The binder covered a surface built largely from loops, where prolines, hydrophobic side chains and exposed backbone lay among charged residues, with helices alongside. That surface belonged to a DinB-like domain-containing protein from Bacteroidota. Every structure and binding outcome here came from computer modelling, and none was measured.

Target sequence: MENGKEVFLQSQFVSLLKQIPSDTLPAWGKMTLQQMIEHFSDSVRMASGKTEYTEIITPPGNVPKMQDFLASDKPFKENTLNPLMPEVPVPVRNKSIELALSELQEEIDFFFKTFEKKPHQLTRNPFFGDLNYPQNVQLLYKHALHHLRQFGITVS

Starting binder: QLAYLLRMLASTLEELGSPETTRSVRAKLAAAKTDAEKARIARTEIVALQIEHAEREGDFRIGPGDKN

Folding the sequences together gives this model.
Amino acid sequence: MENGKEVFLQSQFVSLLKQIPSDTLPAWGKMTLQQMIEHFSDSVRMASGKTEYTEIITPPGNVPKMQDFLASDKPFKENTLNPLMPEVPVPVRNKSIELALSELQEEIDFFFKTFEKKPHQLTRNPFFGDLNYPQNVQLLYKHALHHLRQFGITVS
Amino acid sequence: QLAYLLRMLASTLEELGSPETTRSVRAKLAAAKTDAEKARIARTEIVALQIEHAEREGDFRIGPGDKN
């Protein structure tokens, strides 16, 4: 149910991240916990449209296939390649993990606020194409569960 | 950035591609005139290979890029 995913993202996700010791190593990949939190804030800015993308890199005929995956219950795979990500994790930008978590909550709140104001807007994802509100919630939810697993938390 | 993308593409072609697909991708890169065009080709071909693999094997390999 969409309400459960909305409540999770808005009210529970950051609280779960706060429970992870700041020096916890990821089960895969190279990001520190703070780098992952800041990476997720970037993903939220993409979903809210704060980061505007002109180009969809997925071939047009394949965009529906990407959206079919998004609609499914299949999780993201571990150790995936993203050609928009740098070879080395982006250095942290916040002076502390608490500030990074605060930034993340602010971006999540803005995501829900902007879609409340413009419920029918589409925001562009370079892989999944132009996404509506339910699709963006679904993407952020899959992404959140993926990174929680990366740091040792399985939800539900 | 381009050098990393080209290594990623080569790795993806080796893992998921075919000789026919590899030849096609190499031809596109050879015809490209700028590094920006080569980068765009690399990004698109990586995603295309991942989607084709997912269709064939049921193994969707596109995600948030956490291999780094």

The binder's first helix lay against target P83, P86 and E87, its third helix crossed target I57 to M66, and its C-terminal tail followed target N79 to L81. Each design was made from the best one so far, called the parent, and compared with it.

## Design 1: Y4R+L5Q

The Y4R+L5Q variant was predicted to lose affinity. Binder Y4 had rested on target P86 and E87, and L5 on P83. Arginine kept the tyrosine's contacts, and both new side chains hydrogen-bonded to target backbone, but the packing of position 5 on P83 disappeared. Exposed hydrogen bonds may have been poor payment for that hydrophobic contact.

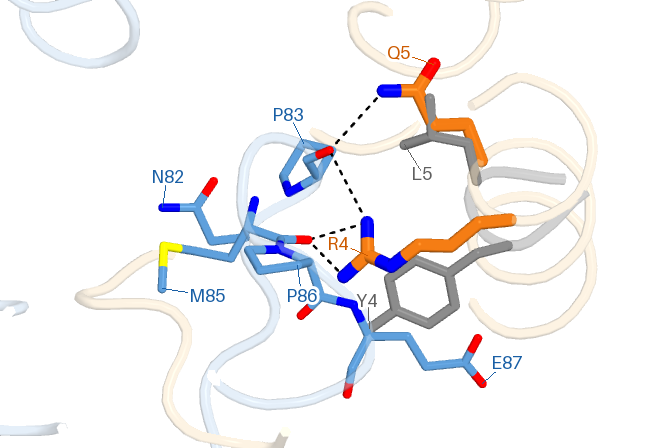
Y4R+L5Q beside target P83, M85, P86 and E87, with old side chains gray, new ones orange and target residues blue. Only one of the repeated predictions is pictured each time, with dashes for its possible hydrogen bonds; some don't hold up in repeat predictions, and the text doesn't count them.

## Design 2: D59F+I62R+P64F

The thing to know about D59F+I62R+P64F is that it left the modelled interaction about as strong. The binder shifted, and F59 traded a salt bridge with target K77 for packing on F69 and K74. Binder R62 left target M66 and approached the like charge of K74, while F64 left F76, H143 and H146 for D68. Gains and losses may have cancelled, and the parent stayed.

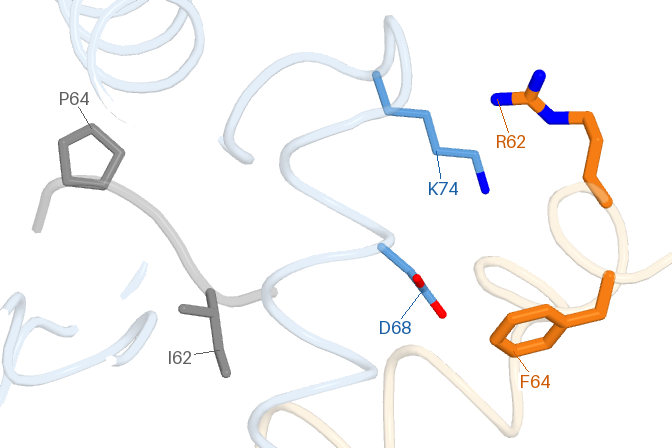
P64F and I62R near target D68 and K74, with the old binder laid onto the new pose.

## Design 3: I51P+D66E

My read on I51P+D66E: probably a large loss in affinity. The model could not place this binder reliably. Binder I51 had packed on target N62, K65 and M66, and D66 had hydrogen-bonded to W28, H146 and the backbone of N79. Proline could have disrupted the third helix, or the longer glutamate could have overshot its partners.

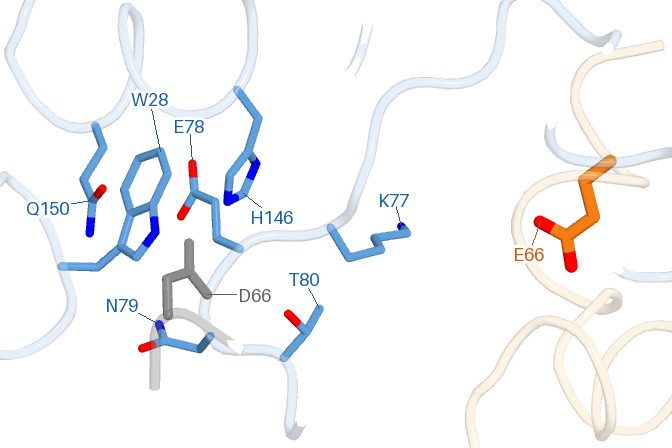
D66E near target W28, N79, T80 and H146, with the variant laid onto the earlier design's pose.

## Design 4: R43V+D59S

R43V+D59S was computed to be unfavorable for binding. Binder V43 still touched target P83 and added I57, while S59 touched K77 without the aspartate's salt bridge. Binder T44 and V47 both lost their hold on target I57, so a disturbed third helix may have contributed.

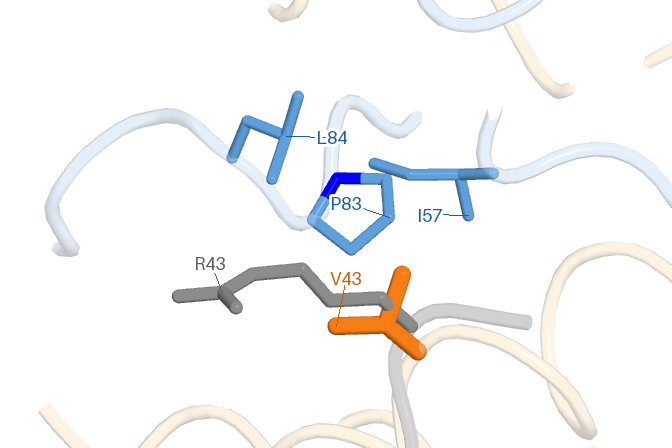
R43V beside target I57, P83 and L84.

## Design 5: D59Q

The binder with D59Q roughly matched the parent in predicted affinity. The neutral glutamine gave up the salt bridge to target K77 and found no lasting partner. That bridge seemed to be worth little, as is common for ion pairs exposed to water.

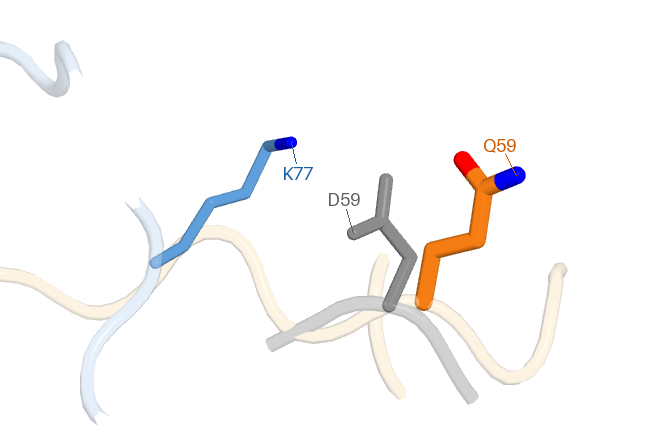
D59Q near target K77.

## Design 6: D59E

The D59E variant was expected to keep about the same affinity. Glutamate preserved the salt bridge and also packed against target K77. With neither a neutral nor a longer acidic side chain mattering much here, the starting binder remained the parent.

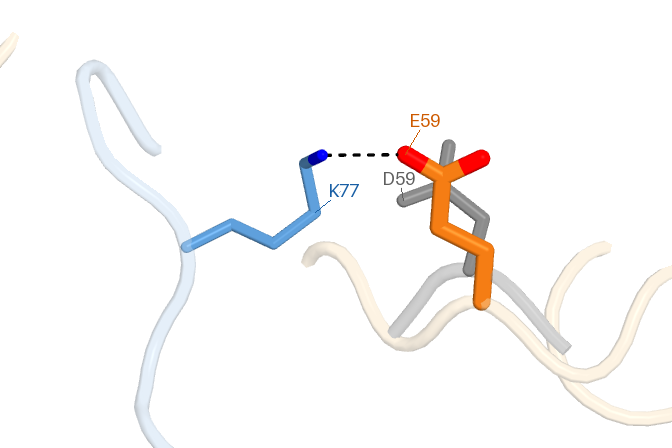
D59E beside target K77.

## Design 7: R43F+V47I+K67Y

R43F+V47I+K67Y weakened the predicted interaction with the target. Binder F43 spread over target I57, P83 and L84, and I47 kept the valine's partners. Binder K67 had lain along target N79 to L81, pairing backbones with T80, whereas Y67 only grazed its neighbors. Losing that pairing was a plausible cost, though no swap was tested alone.

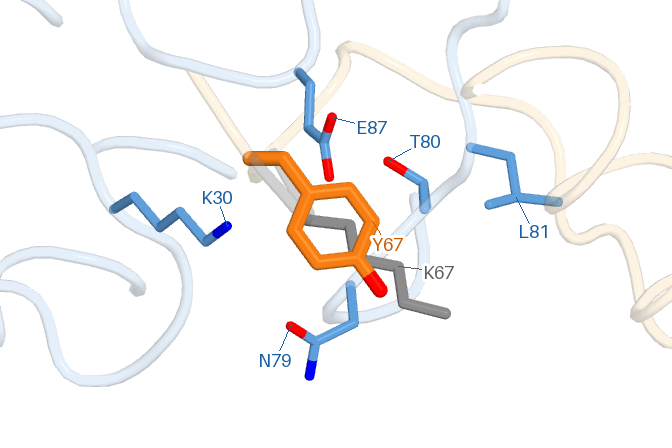
K67Y near target K30, N79, T80, L81 and E87.

## Design 8: Q50R+K67A

My read on Q50R+K67A: probably a gain in affinity. Binder R50 retained the glutamine's hydrogen bond to the backbone of target L81. Binder A67 kept the packing on target N79 to L81 and the backbone pairing with T80, suggesting that lysine's long, charged side chain was unnecessary. The contacts did not show which swap helped, and both went into the new parent.

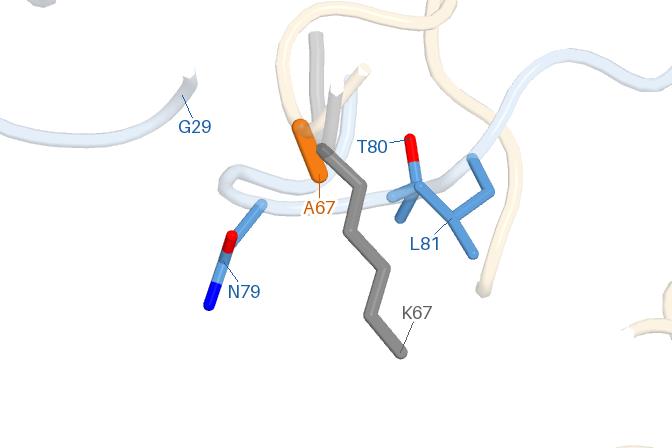
K67A beside target G29, N79, T80 and L81.

## Design 9: Y4H+R7K+T44I

Y4H+R7K+T44I was unfavorable for modelled binding. Binder H4 still touched target E87, but K7 failed to maintain the arginine's salt bridge to it. Binder I44 packed on target I57 and P59, yet lacked the hydroxyl with which threonine had bonded to the I57 backbone. Either missing polar contact could have been responsible.

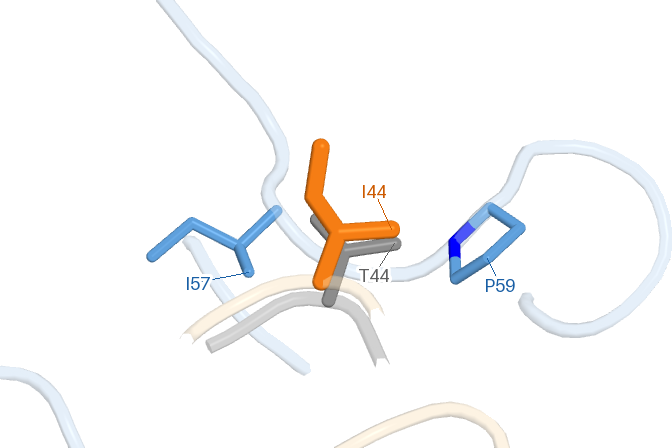
T44I beside target I57 and P59.

## Design 10: L49V+P64V+N68Q

The binder with L49V+P64V+N68Q was predicted to outbind the parent. Position 49 made no lasting target contact before or after. Binder V64 kept target F76 and exchanged H143 and H146 for F127 and F128, aromatic neighbors that suit a hydrophobic side chain. The longer Q68 packed on target L81, N82, M85 and E87 and added backbone pairing with M31. Better tail packing was a possible explanation, and all three swaps were carried forward.

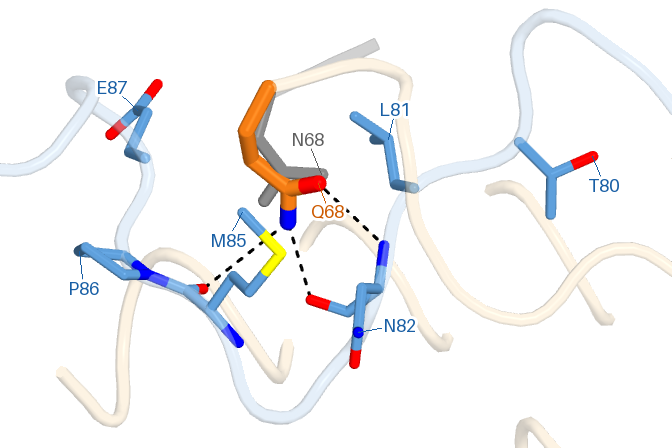
N68Q among target L81, N82, M85, P86 and E87.

## Design 11: R50Q+I62F+Q68N

The R50Q+I62F+Q68N variant roughly kept its computed affinity. Binder Q50 still bonded to the target L81 backbone but left T80, and N68 lost its backbone pairing and much of its packing. Binder F62 added target F127 to M66 and F69 as V64 withdrew from F127 and F128. The larger ring may have offset the two reversions, and the parent was retained.

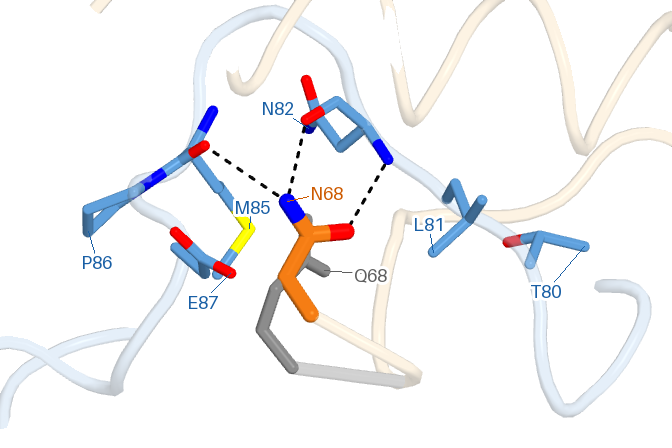
Q68N among target L81, N82, M85, P86 and E87.

## Design 12: L5E+R50Y

The thing to know about L5E+R50Y is that it greatly weakened the predicted interaction. Binder E5 only brushed target P83, where leucine had packed. Binder Y50 lay against target L81 without the backbone hydrogen bond that both glutamine and arginine had supplied. Each swap thus removed a contact with the same target loop, and either may have hurt.

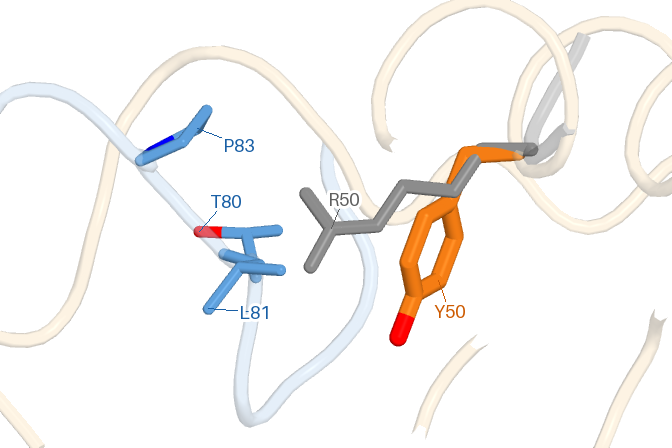
R50Y beside target T80, L81 and P83.

## Design 13: S18T

My read on S18T: probably a gain in affinity. Neither serine nor threonine made lasting target contact from this binder loop. Elsewhere, binder R61 gained packing on target K74 and V64 lost F127, which did not explain the result. T18 was carried into the new parent.

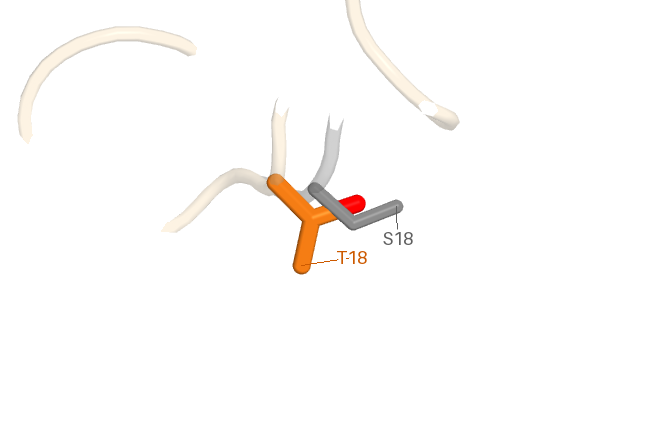
S18T, with no target residue close enough to be drawn.

## Design 14: Q1E+A39K

Q1E+A39K was about neutral for predicted binding. Neither the binder's first residue nor position 39 in its third helix engaged the target steadily, before or after. The new charges presumably faced water, and they were not kept.

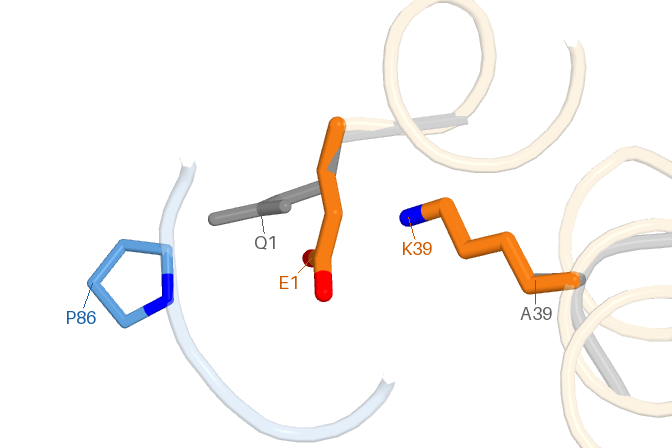
Q1E+A39K, with target P86.

## Design 15: R50K

The binder with R50K was expected to roughly match the parent. Lysine lost the packing on target T80 but preserved the hydrogen bond to the L81 backbone. A flexible donor therefore seemed sufficient here, without arginine's particular shape, though the parent kept R50.

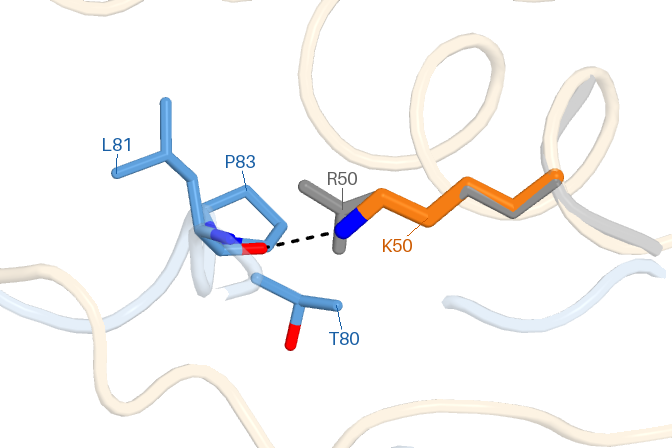
R50K beside target T80, L81 and P83.

## Design 16: L5F+R7I+R43F

The L5F+R7I+R43F variant suffered a large predicted loss of affinity, and no dependable pose emerged. Binder L5 and R43 had both packed on target P83, so two rigid rings may have crowded it. Isoleucine also could not replace the salt bridge from binder R7 to target E87.

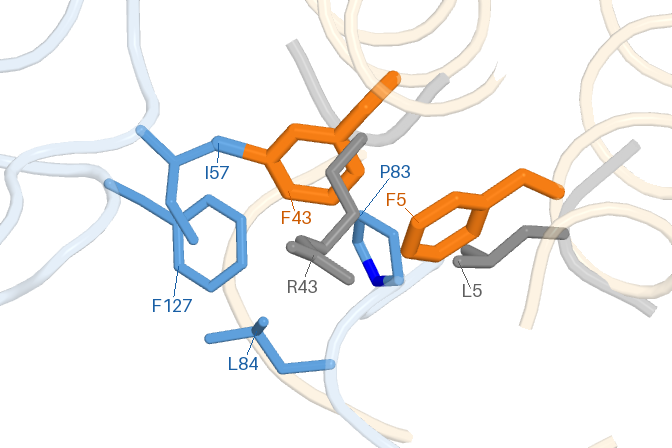
R43F and L5F near target I57, P83, L84 and F127.

## Design 17: L5R+F60E

L5R+F60E weakened the modelled interaction with the target. Binder R5 still packed on target P83 and added hydrogen bonds to the P83 and M85 backbone. Binder E60 abandoned the phenylalanine's packing on target K65 and F69 for a salt bridge with K74, while neighboring R61 also left F69. Uncovering that aromatic residue may have cost more than the new polar contacts returned.

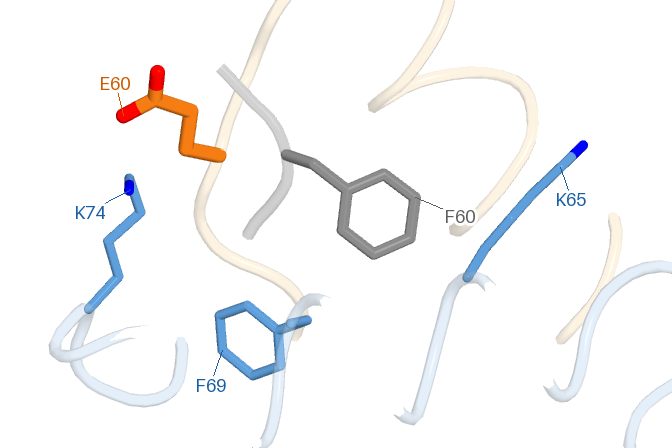
F60E near target K65, F69 and K74.

## What the target wanted

The best binder was design 13, which carried S18T, L49V, Q50R, P64V, K67A and N68Q. Its interface was modelled with confidence, and it was predicted to bind far better than the start.

Final binder: QLAYLLRMLASTLEELGTPETTRSVRAKLAAAKTDAEKARIARTEIVAVRIEHAEREGDFRIGVGDAQ

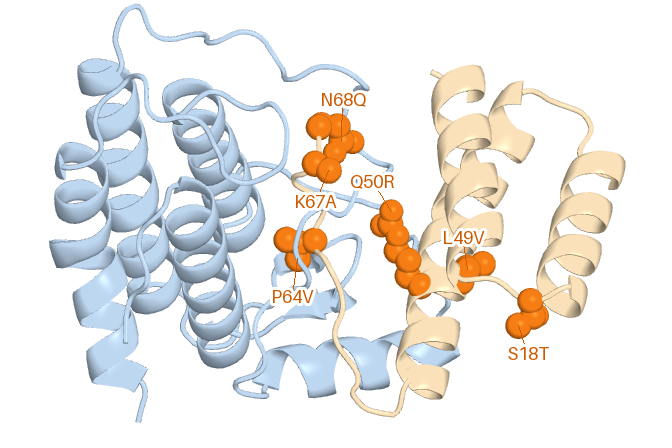
The final complex, with the target pale blue, the binder pale orange and side chains that differ from the start as orange spheres.

Most swaps came in groups, so the preferences for individual positions are inferences. Around target P83 and E87, the predictions favored binder L5 for hydrophobic packing, R7 for a salt bridge, and R43 alongside them. Along the third helix, they favored the T44 hydroxyl at the target I57 backbone, hydrophobic V47 and I51, and a flexible hydrogen-bond donor at position 50 for the L81 backbone.

In the binder's tail, they favored hydrophobic residues at 60, 62 and 64 against target M66, F69, F76 and F128. The best design also kept D66 bonded to target W28 and H146, a small residue at 67 paired with the T80 backbone, and glutamine at 68. Binder position 59 tolerated several chemistries.

The predictions argued against replacing binder L5, R7 or R43, putting tyrosine at 50 or 67, combining I51P with D66E, and giving up hydrophobic packing for exposed polar contacts.